Minibinder designs against a Campylobacterota phosphoesterase

A phenylalanine stood out at this site, set in a loop among leucine, proline and tyrosine side chains, with glutamates on a nearby strand. The target was a phosphoesterase from Campylobacterota, possibly a single domain of it, and the binder was a helical protein of 78 residues. All structures and binding outcomes here came from computation, and none was measured.

Target sequence: MKVAVLSDSHNKVDLTKEAIDFLKSQGAQYLVHAGDLCLKENLELLKESSLPYVCVYGNNDNSLVRLSNEYKIENEPYLFKIEDVKFKLMHLPFYLNADSDVIIFGHTHMFESEYKEGTLFLNPGEICAREKPLSECVLLEINPNEYIINYYSRNINEKEFLKKEIRYDRE

Starting binder: QTKEELVAELQAAYEEALAEIEKAGPGNKEKRREYLDKYFDKVAEIAKPWRALGGSIVEFYQLAFDSYERLKDIVYNQ

Predicted complex (target, then binder):
């Protein structure tokens, strides 16, 4: 299965839309956002994608708490399943005990992938291109025997996403 | 910079945040949350050189967990 993994949109609604549309074009079936959406418009983009989505509050999302009745946005850490795969989603990376199949976090604006003790740890980087002029996202492929991390980055001055692939054997 | 020096920077970041949060006092929740957020950002900055040394990001944040839990408890429960 293919899961779009996003984080740290901040005030960049256009970059968030471009990332969602691109990952959909790459066959994403689910969306996961690790927080710091900051704006209602970014929540709307998740909903308007028509894909099932899971999202947590980041430390800059206090203004979105009043919208919790209109949008699905959860408190970290949030445990859920997509098909038979157990996920733990957080924004602040302080809940990194290996108690799930896939653990996703944000906050640092740095792409990370690490496979340890049967758990995939993943940070998709930053959509907002704040720390560098790169808008970043991931398409996570989950197969019976492997995880494939398709890391995508786009220079904000260019049109194309560049791909870096990382593979882990499951178990 | 070495991993040991970065661990010391983590400890220093915690001690600075604790001092600022305690100085603000329990009556100033908004200021305490501001100092806690500053701590989150400072830890993320220390993570960069740790990663550059080939350090595990999982291990790095596990080192910071007790400090995070203490600061969070003070800000939200005291």
């Amino acid at each position: 299965m293919k899961v779009a993994v996003l984080s740290d949109s901040h005030n960049k609604v256009d970059l968030t839309k471009e990332a969602i549309d691109f990952l959909k074009s790459q066959g994403a079936q689910y969306l996961v956002h690790a927080g710091d959406l900051c704006l209602k418009e970014n929540l709307e983009l998740l909903k308007e994608s028509s894909l099932p989505y899971v999202c947590v509050y980041g430390n800059n999302d206090n203004s979105l708490v009043r919208l919790s009745n209109e949008y699905k946005i959860e408190n970290e850490p949030y445990l859920f399943k997509i098909e038979d795969v157990k996920f733990k989603l957080m924004h602040l990376p302080f809940y990194l005990n290996a108690d799930s199949d896939v653990i996703i976090f944000g906050h640092t604006h740095m792409f990370e992938s690490e496979y340890k003790e049967g758990t995939l740890f993943l940070n998709p980087g930053e959509i907002c291109a704040r720390e560098k002029p790169l808008s970043e996202c991931v398409l996570l492929e989950i197969n019976p025997n492997e995880y494939i991390i398709n890391y995508y980055s786009r220079n904000i001055n260019e049109k194309e996403f560049l791909k870096k692939e990382i593979r882990y054997d499951r178990e | 910079q070495t991993k040991e020096e970065l661990v010391a920077e983590l400890q220093a970041a915690y001690e600075e945040a604790l001092a600022e949060i305690e100085k603000a006092g329990p009556g100033n929740k908004e200021k305490r949350r501001e100092y806690l957020d500053k701590y989150f950002d400072k830890v993320a900055e220390i993570a960069k050189p740790w990663r550059a040394l080939g350090g595990s990001i999982v291990e790095f944040y596990q080192l910071a967990f007790d400090s995070y839990e203490r600061l969070k408890d003070i800000v939200y429960n005291q």

The binder met the target mainly through helices 2 and 3. Each design was built on the running best and compared with it, beginning with the starting sequence. Changes always refer to binder residues.

K48D/V58I was predicted to destabilize the complex severely. In helix 2, K48 had lain against target M110 and formed a salt bridge with target E131, whereas the short, acidic aspartate held no steady contact. In helix 3, I58 kept the valine's contacts with target L96, E114 and F121 and added F105. The pose shifted, and binder F40 lost its backbone hydrogen bond to target H107. Charge reversal was the likelier cause, though neither change was tried alone.

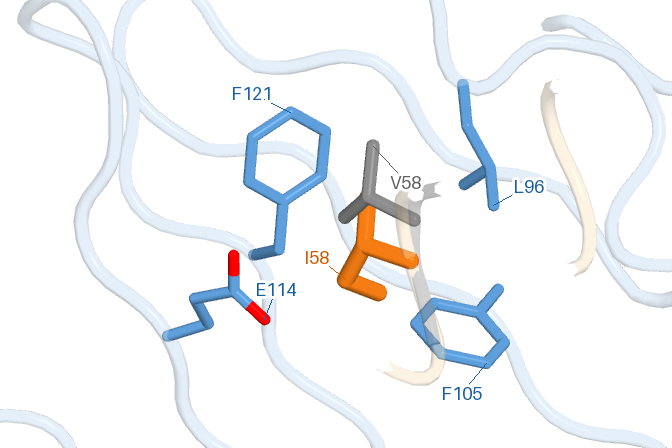
V58I with target L96, F105, E114 and F121; in the close-ups the old side chain is gray, the new one orange and target residues blue. Dashes in these pictures mark polar contacts in a single prediction; the description keeps to bonds found in a majority of the models.

With Y61A/Y68Q, the modelled interaction got much weaker. Both tyrosines projected from helix 3: Y61 rested on target P93, F94 and T108, while Y68 touched target F94 and Y95 and hydrogen-bonded to the latter. Without them the binder could not be placed reliably, perhaps because so much cover for the hydrophobic loop was gone.

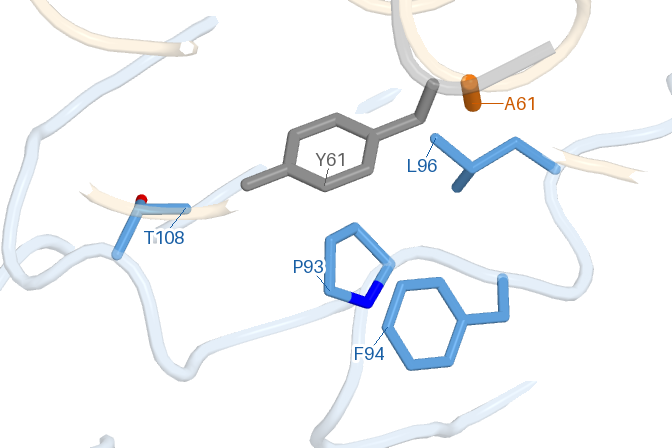
Y61A with target P93, F94, L96 and T108.

A44P was predicted to impair binding heavily. The alanine, in helix 2, had only grazed target H107 and T108, yet the proline variant had no dependable pose. Proline lacks the amide hydrogen that a helix needs, so it may have distorted this part of the binding face.

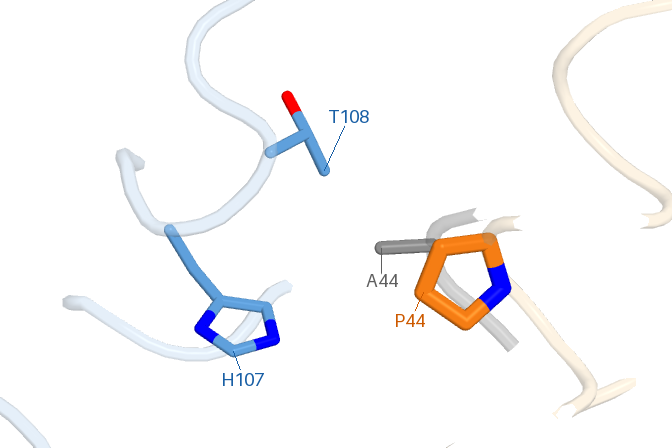
A44P with target H107 and T108.

R51K/Y61A sharply diminished predicted binding. In helix 2, lysine reproduced the arginine's contacts: packing against target M110 and E112, a hydrogen bond to the F111 backbone and a salt bridge with E112. A61, however, let go of target P93, F94 and T108 and touched only L96. Binder V43 and A64 came against target F94, but apparently could not replace the missing ring.

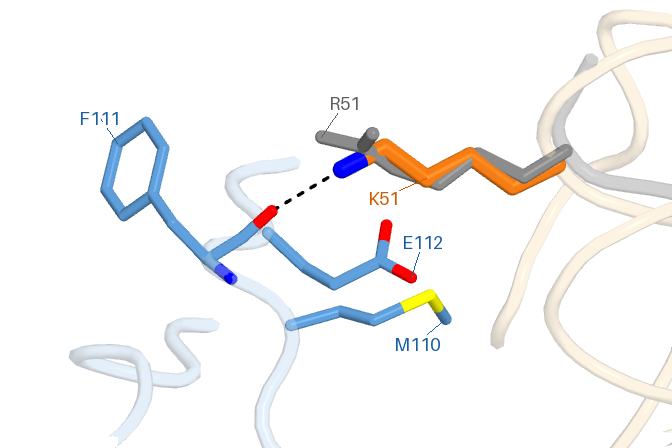
R51K with target M110, F111 and E112.

The modelled interaction also got weaker with R51E/Y61F. Phenylalanine preserved the tyrosine's packing on target P93, F94 and T108. E51 lost all of the arginine's interactions and put a negative charge beside target E112, which made it the more plausible culprit.

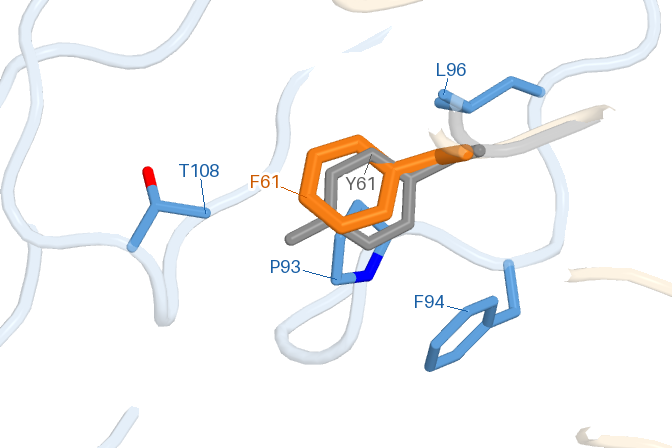
Y61F with target P93, F94, L96 and T108.

S56A/Y61N was predicted to destabilize the complex greatly, and no trustworthy pose emerged. Alanine could not make the hydrogen bond that S56, in the loop before helix 3, had made to target E114. Asparagine was small and polar for the largely hydrophobic surface that Y61 had covered. Either loss could have contributed.

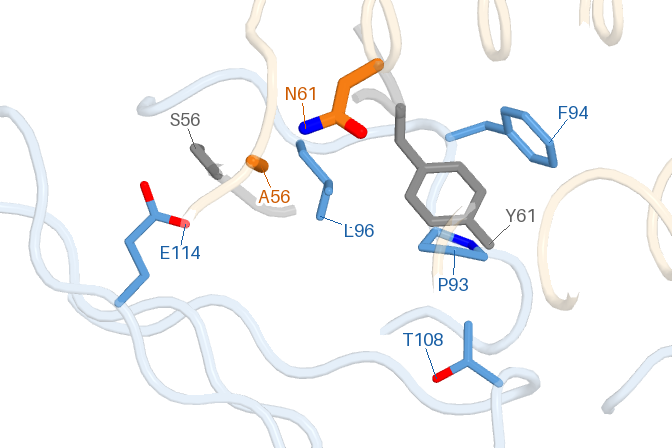
Y61N and S56A, laid onto the earlier design's pose, with target P93, F94, L96, T108 and E114.

Y61F/Q62H was predicted to improve binding and became the running best. F61 retained target P93, F94 and T108 and also reached L96. Next to it in helix 3, Q62 had hardly met target L96, while histidine packed against that residue and hydrogen-bonded to its backbone. The gain could not be assigned to either change, but the tyrosine hydroxyl appeared dispensable.

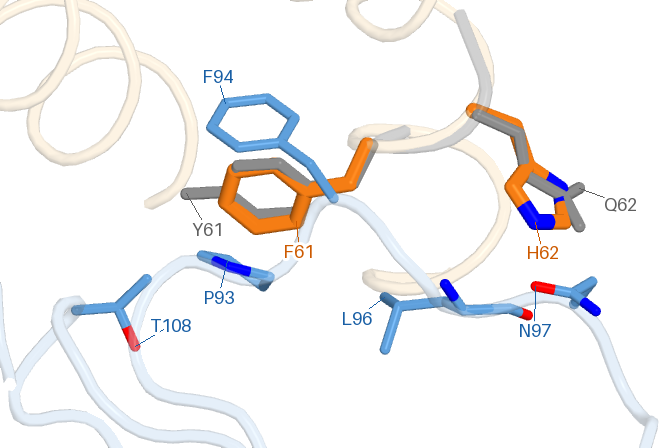
Y61F and Q62H with target P93, F94, L96, N97 and T108.

For F40W/A47L, both in helix 2, the modelled interaction got far weaker. F40 had packed on target L92 and F94 and made a backbone hydrogen bond to H107. Tryptophan touched F94 and H107 but gave up L92 and the bond. L47 pressed on target M110, which alanine had only brushed, while binder R51 lost its hold on M110 and the F111 backbone. The added bulk may have pushed the helix out of position.

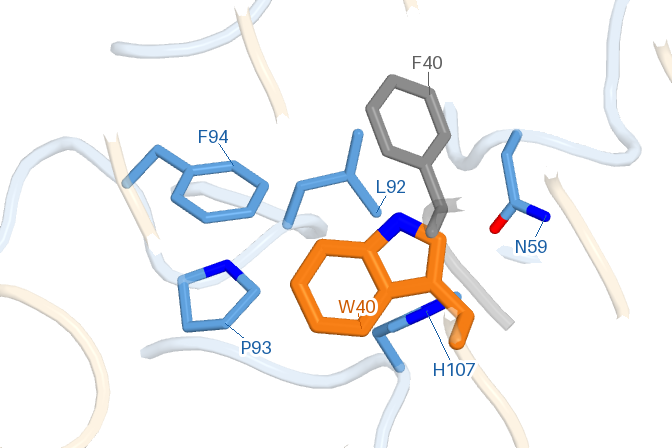
F40W with target N59, L92, P93, F94 and H107.

D37N was predicted to boost binding and was carried forward with Y61F/Q62H. This helix 2 residue made only glancing contact with target N59 both before and after, so the contacts did not explain the gain. Removing a negative charge near a rather acidic site was one possible reason.

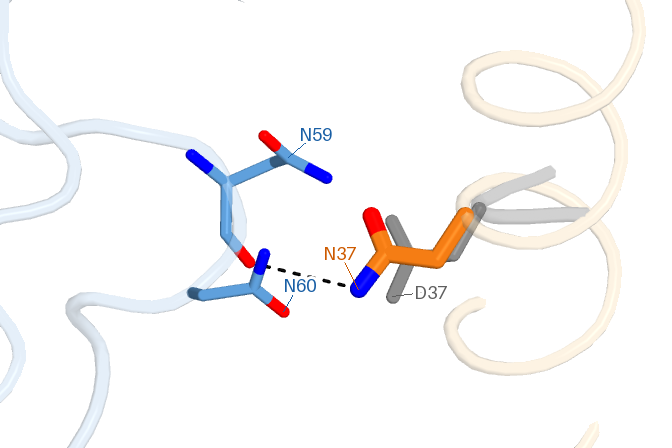
D37N with target N59 and N60.

Y68V weakened the modelled interaction. Valine still touched target F94 but lost the tyrosine's packing and hydrogen bond with Y95, and binder F65 also came away from F94. The smaller side chain probably covered too little of the loop.

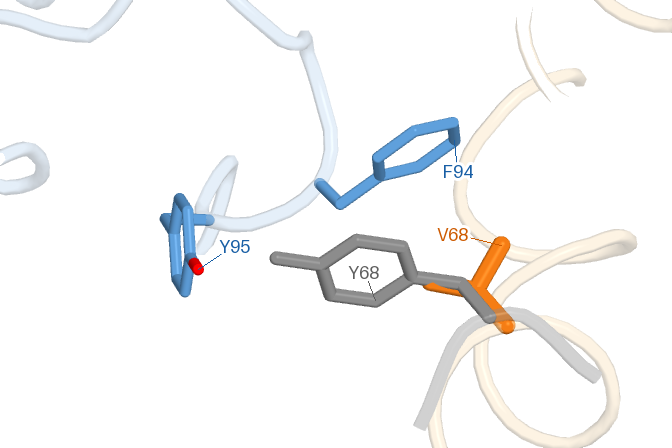
Y68V with target F94 and Y95.

F40N/F65V was predicted to stabilize the complex, and both changes joined the running best. N40 gave up target F94 but kept L92 and the backbone hydrogen bond to H107. In helix 3, V65 touched target F94 as the phenylalanine had. Binder N37 now packed against and hydrogen-bonded to target N59, and binder Y68 traded its packing on target Y95 for L92. Together, the smaller side chains may have let the helices settle more comfortably.

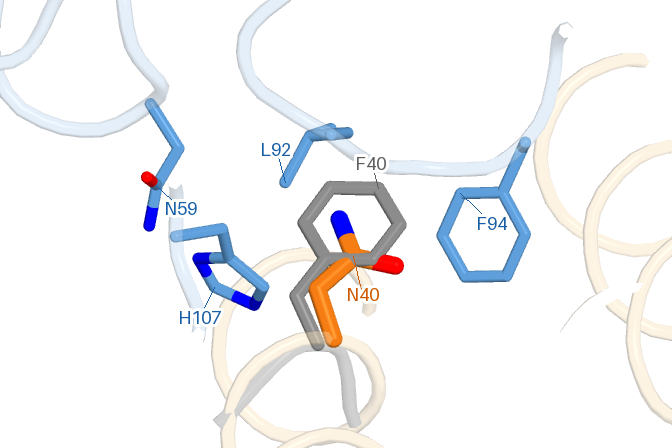
F40N with target N59, L92, F94 and H107.

A44E/A47V brought a large drop in predicted binding. A44, by now seated against target H107 and T108, gave way to a glutamate that instead formed a salt bridge with target R130. V47 packed on target M110, but binder N37 lost its contacts with target N59. As with the earlier leucine at 47, extra volume on this face of helix 2 may have cost more than the new contacts returned.

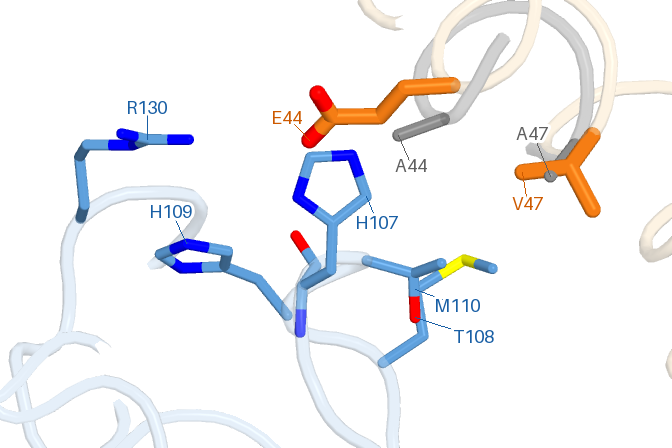
A44E and A47V with target H107, T108, H109, M110 and R130.

E20L/E45A left predicted binding essentially unchanged and was not kept. Position 20, in helix 1, had no lasting target contact with either side chain. Alanine at 45 removed a like charge from beside target E131 and made no contact of its own, which suggested that the repulsion had been minor.

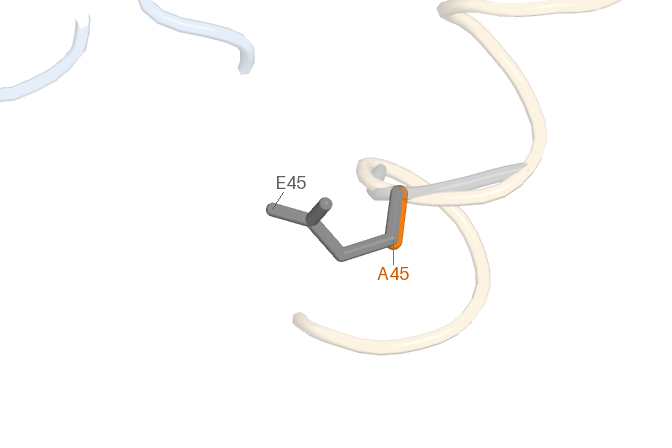
E45A, with no target residue close enough to be drawn.

A64G/Y68H was predicted to diminish binding. Position 64 only skimmed target F94 either way, but glycine tends to loosen a helix. H68 kept target F94 and lost L92, and binder K48 slipped off target M110, although binder N37 gained a hydrogen bond to target N60. Either a floppier helix 3 or the smaller ring could have been responsible.

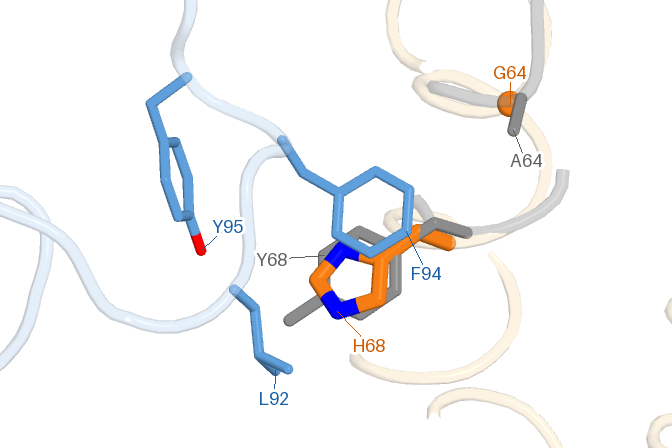
Y68H and A64G with target L92, F94 and Y95.

E59I made the modelled interaction much weaker. This helix 3 glutamate had formed a salt bridge with target K116, which isoleucine scarcely reached. Packing was also lost between binder N37 and target N59, and between binder V58 and target L96, so the damage seemed to extend beyond the charge pair.

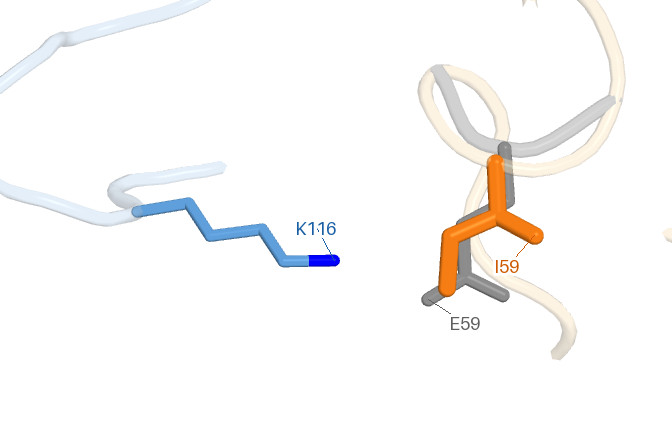
E59I with target K116.

E69W had no appreciable effect on predicted binding, and the running best stood. Tryptophan in helix 3 lay against target Y95, which the glutamate had barely reached, while binder E59 lost its salt bridge with target K116. Gain and loss may have cancelled, or the bridge alone may have counted for less than E59I implied.

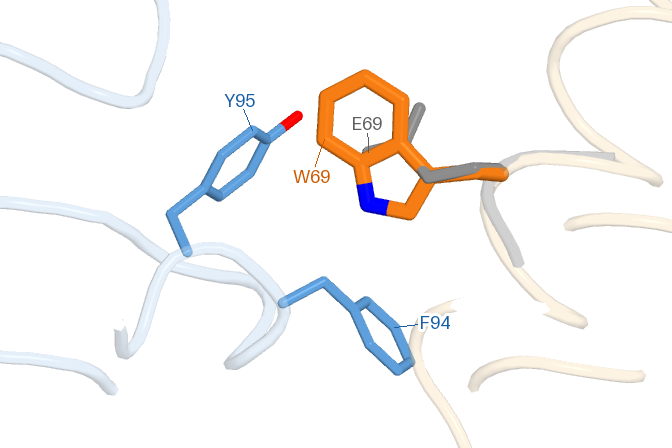
E69W with target F94 and Y95.

Y68L was predicted to impair binding severely. Leucine stayed on target F94 but lost L92. Elsewhere, binder F61 gained target L96 but left F94, binder V58 left target L96, and binder N37 no longer packed on target N59. As with valine, hydrophobic character alone seemed not to replace the tyrosine's reach and flat ring.

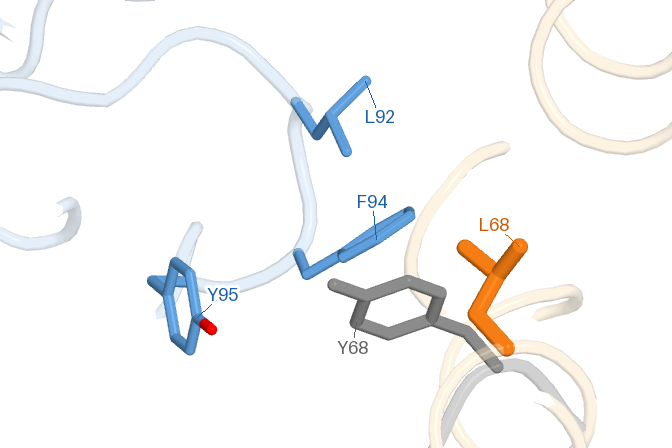
Y68L with target L92, F94 and Y95.

The best design overall carried D37N/F40N/Y61F/Q62H/F65V. Its modelled interaction was far stronger than that of the starting binder, and its interface was predicted with confidence.

Final binder: QTKEELVAELQAAYEEALAEIEKAGPGNKEKRREYLNKYNDKVAEIAKPWRALGGSIVEFFHLAVDSYERLKDIVYNQ

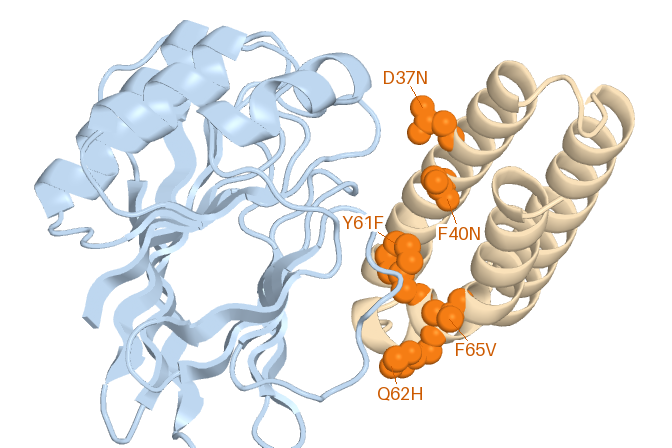
The final complex, with the target pale blue, the binder pale orange and the side chains that differ from the start as orange spheres.

Taken together, the predictions favored covering the target's loop from L92 to L96 with aromatic rings at binder positions 61 and 68. Phenylalanine or tyrosine served at 61, while every replacement of Y68 came with weaker predicted binding. Around these rings, the favored design had binder V58 and H62 on target L96, V65 on target F94, and asparagines at 37 and 40 facing target N59 and H107, though only D37N was tested alone.

On the charged side of the site, the predictions favored positive side chains at binder 48 and 51, opposite target E131 and E112, and glutamate at binder 59, opposite target K116. Binder 44 and 47 were best left as alanine, close to target H107, T108 and M110. Things to avoid were proline at 44 and a hydrophobic residue in place of E59 and, on the evidence of paired changes, acids at 48 or 51, small side chains at 61, and added bulk at 40, 44 or 47.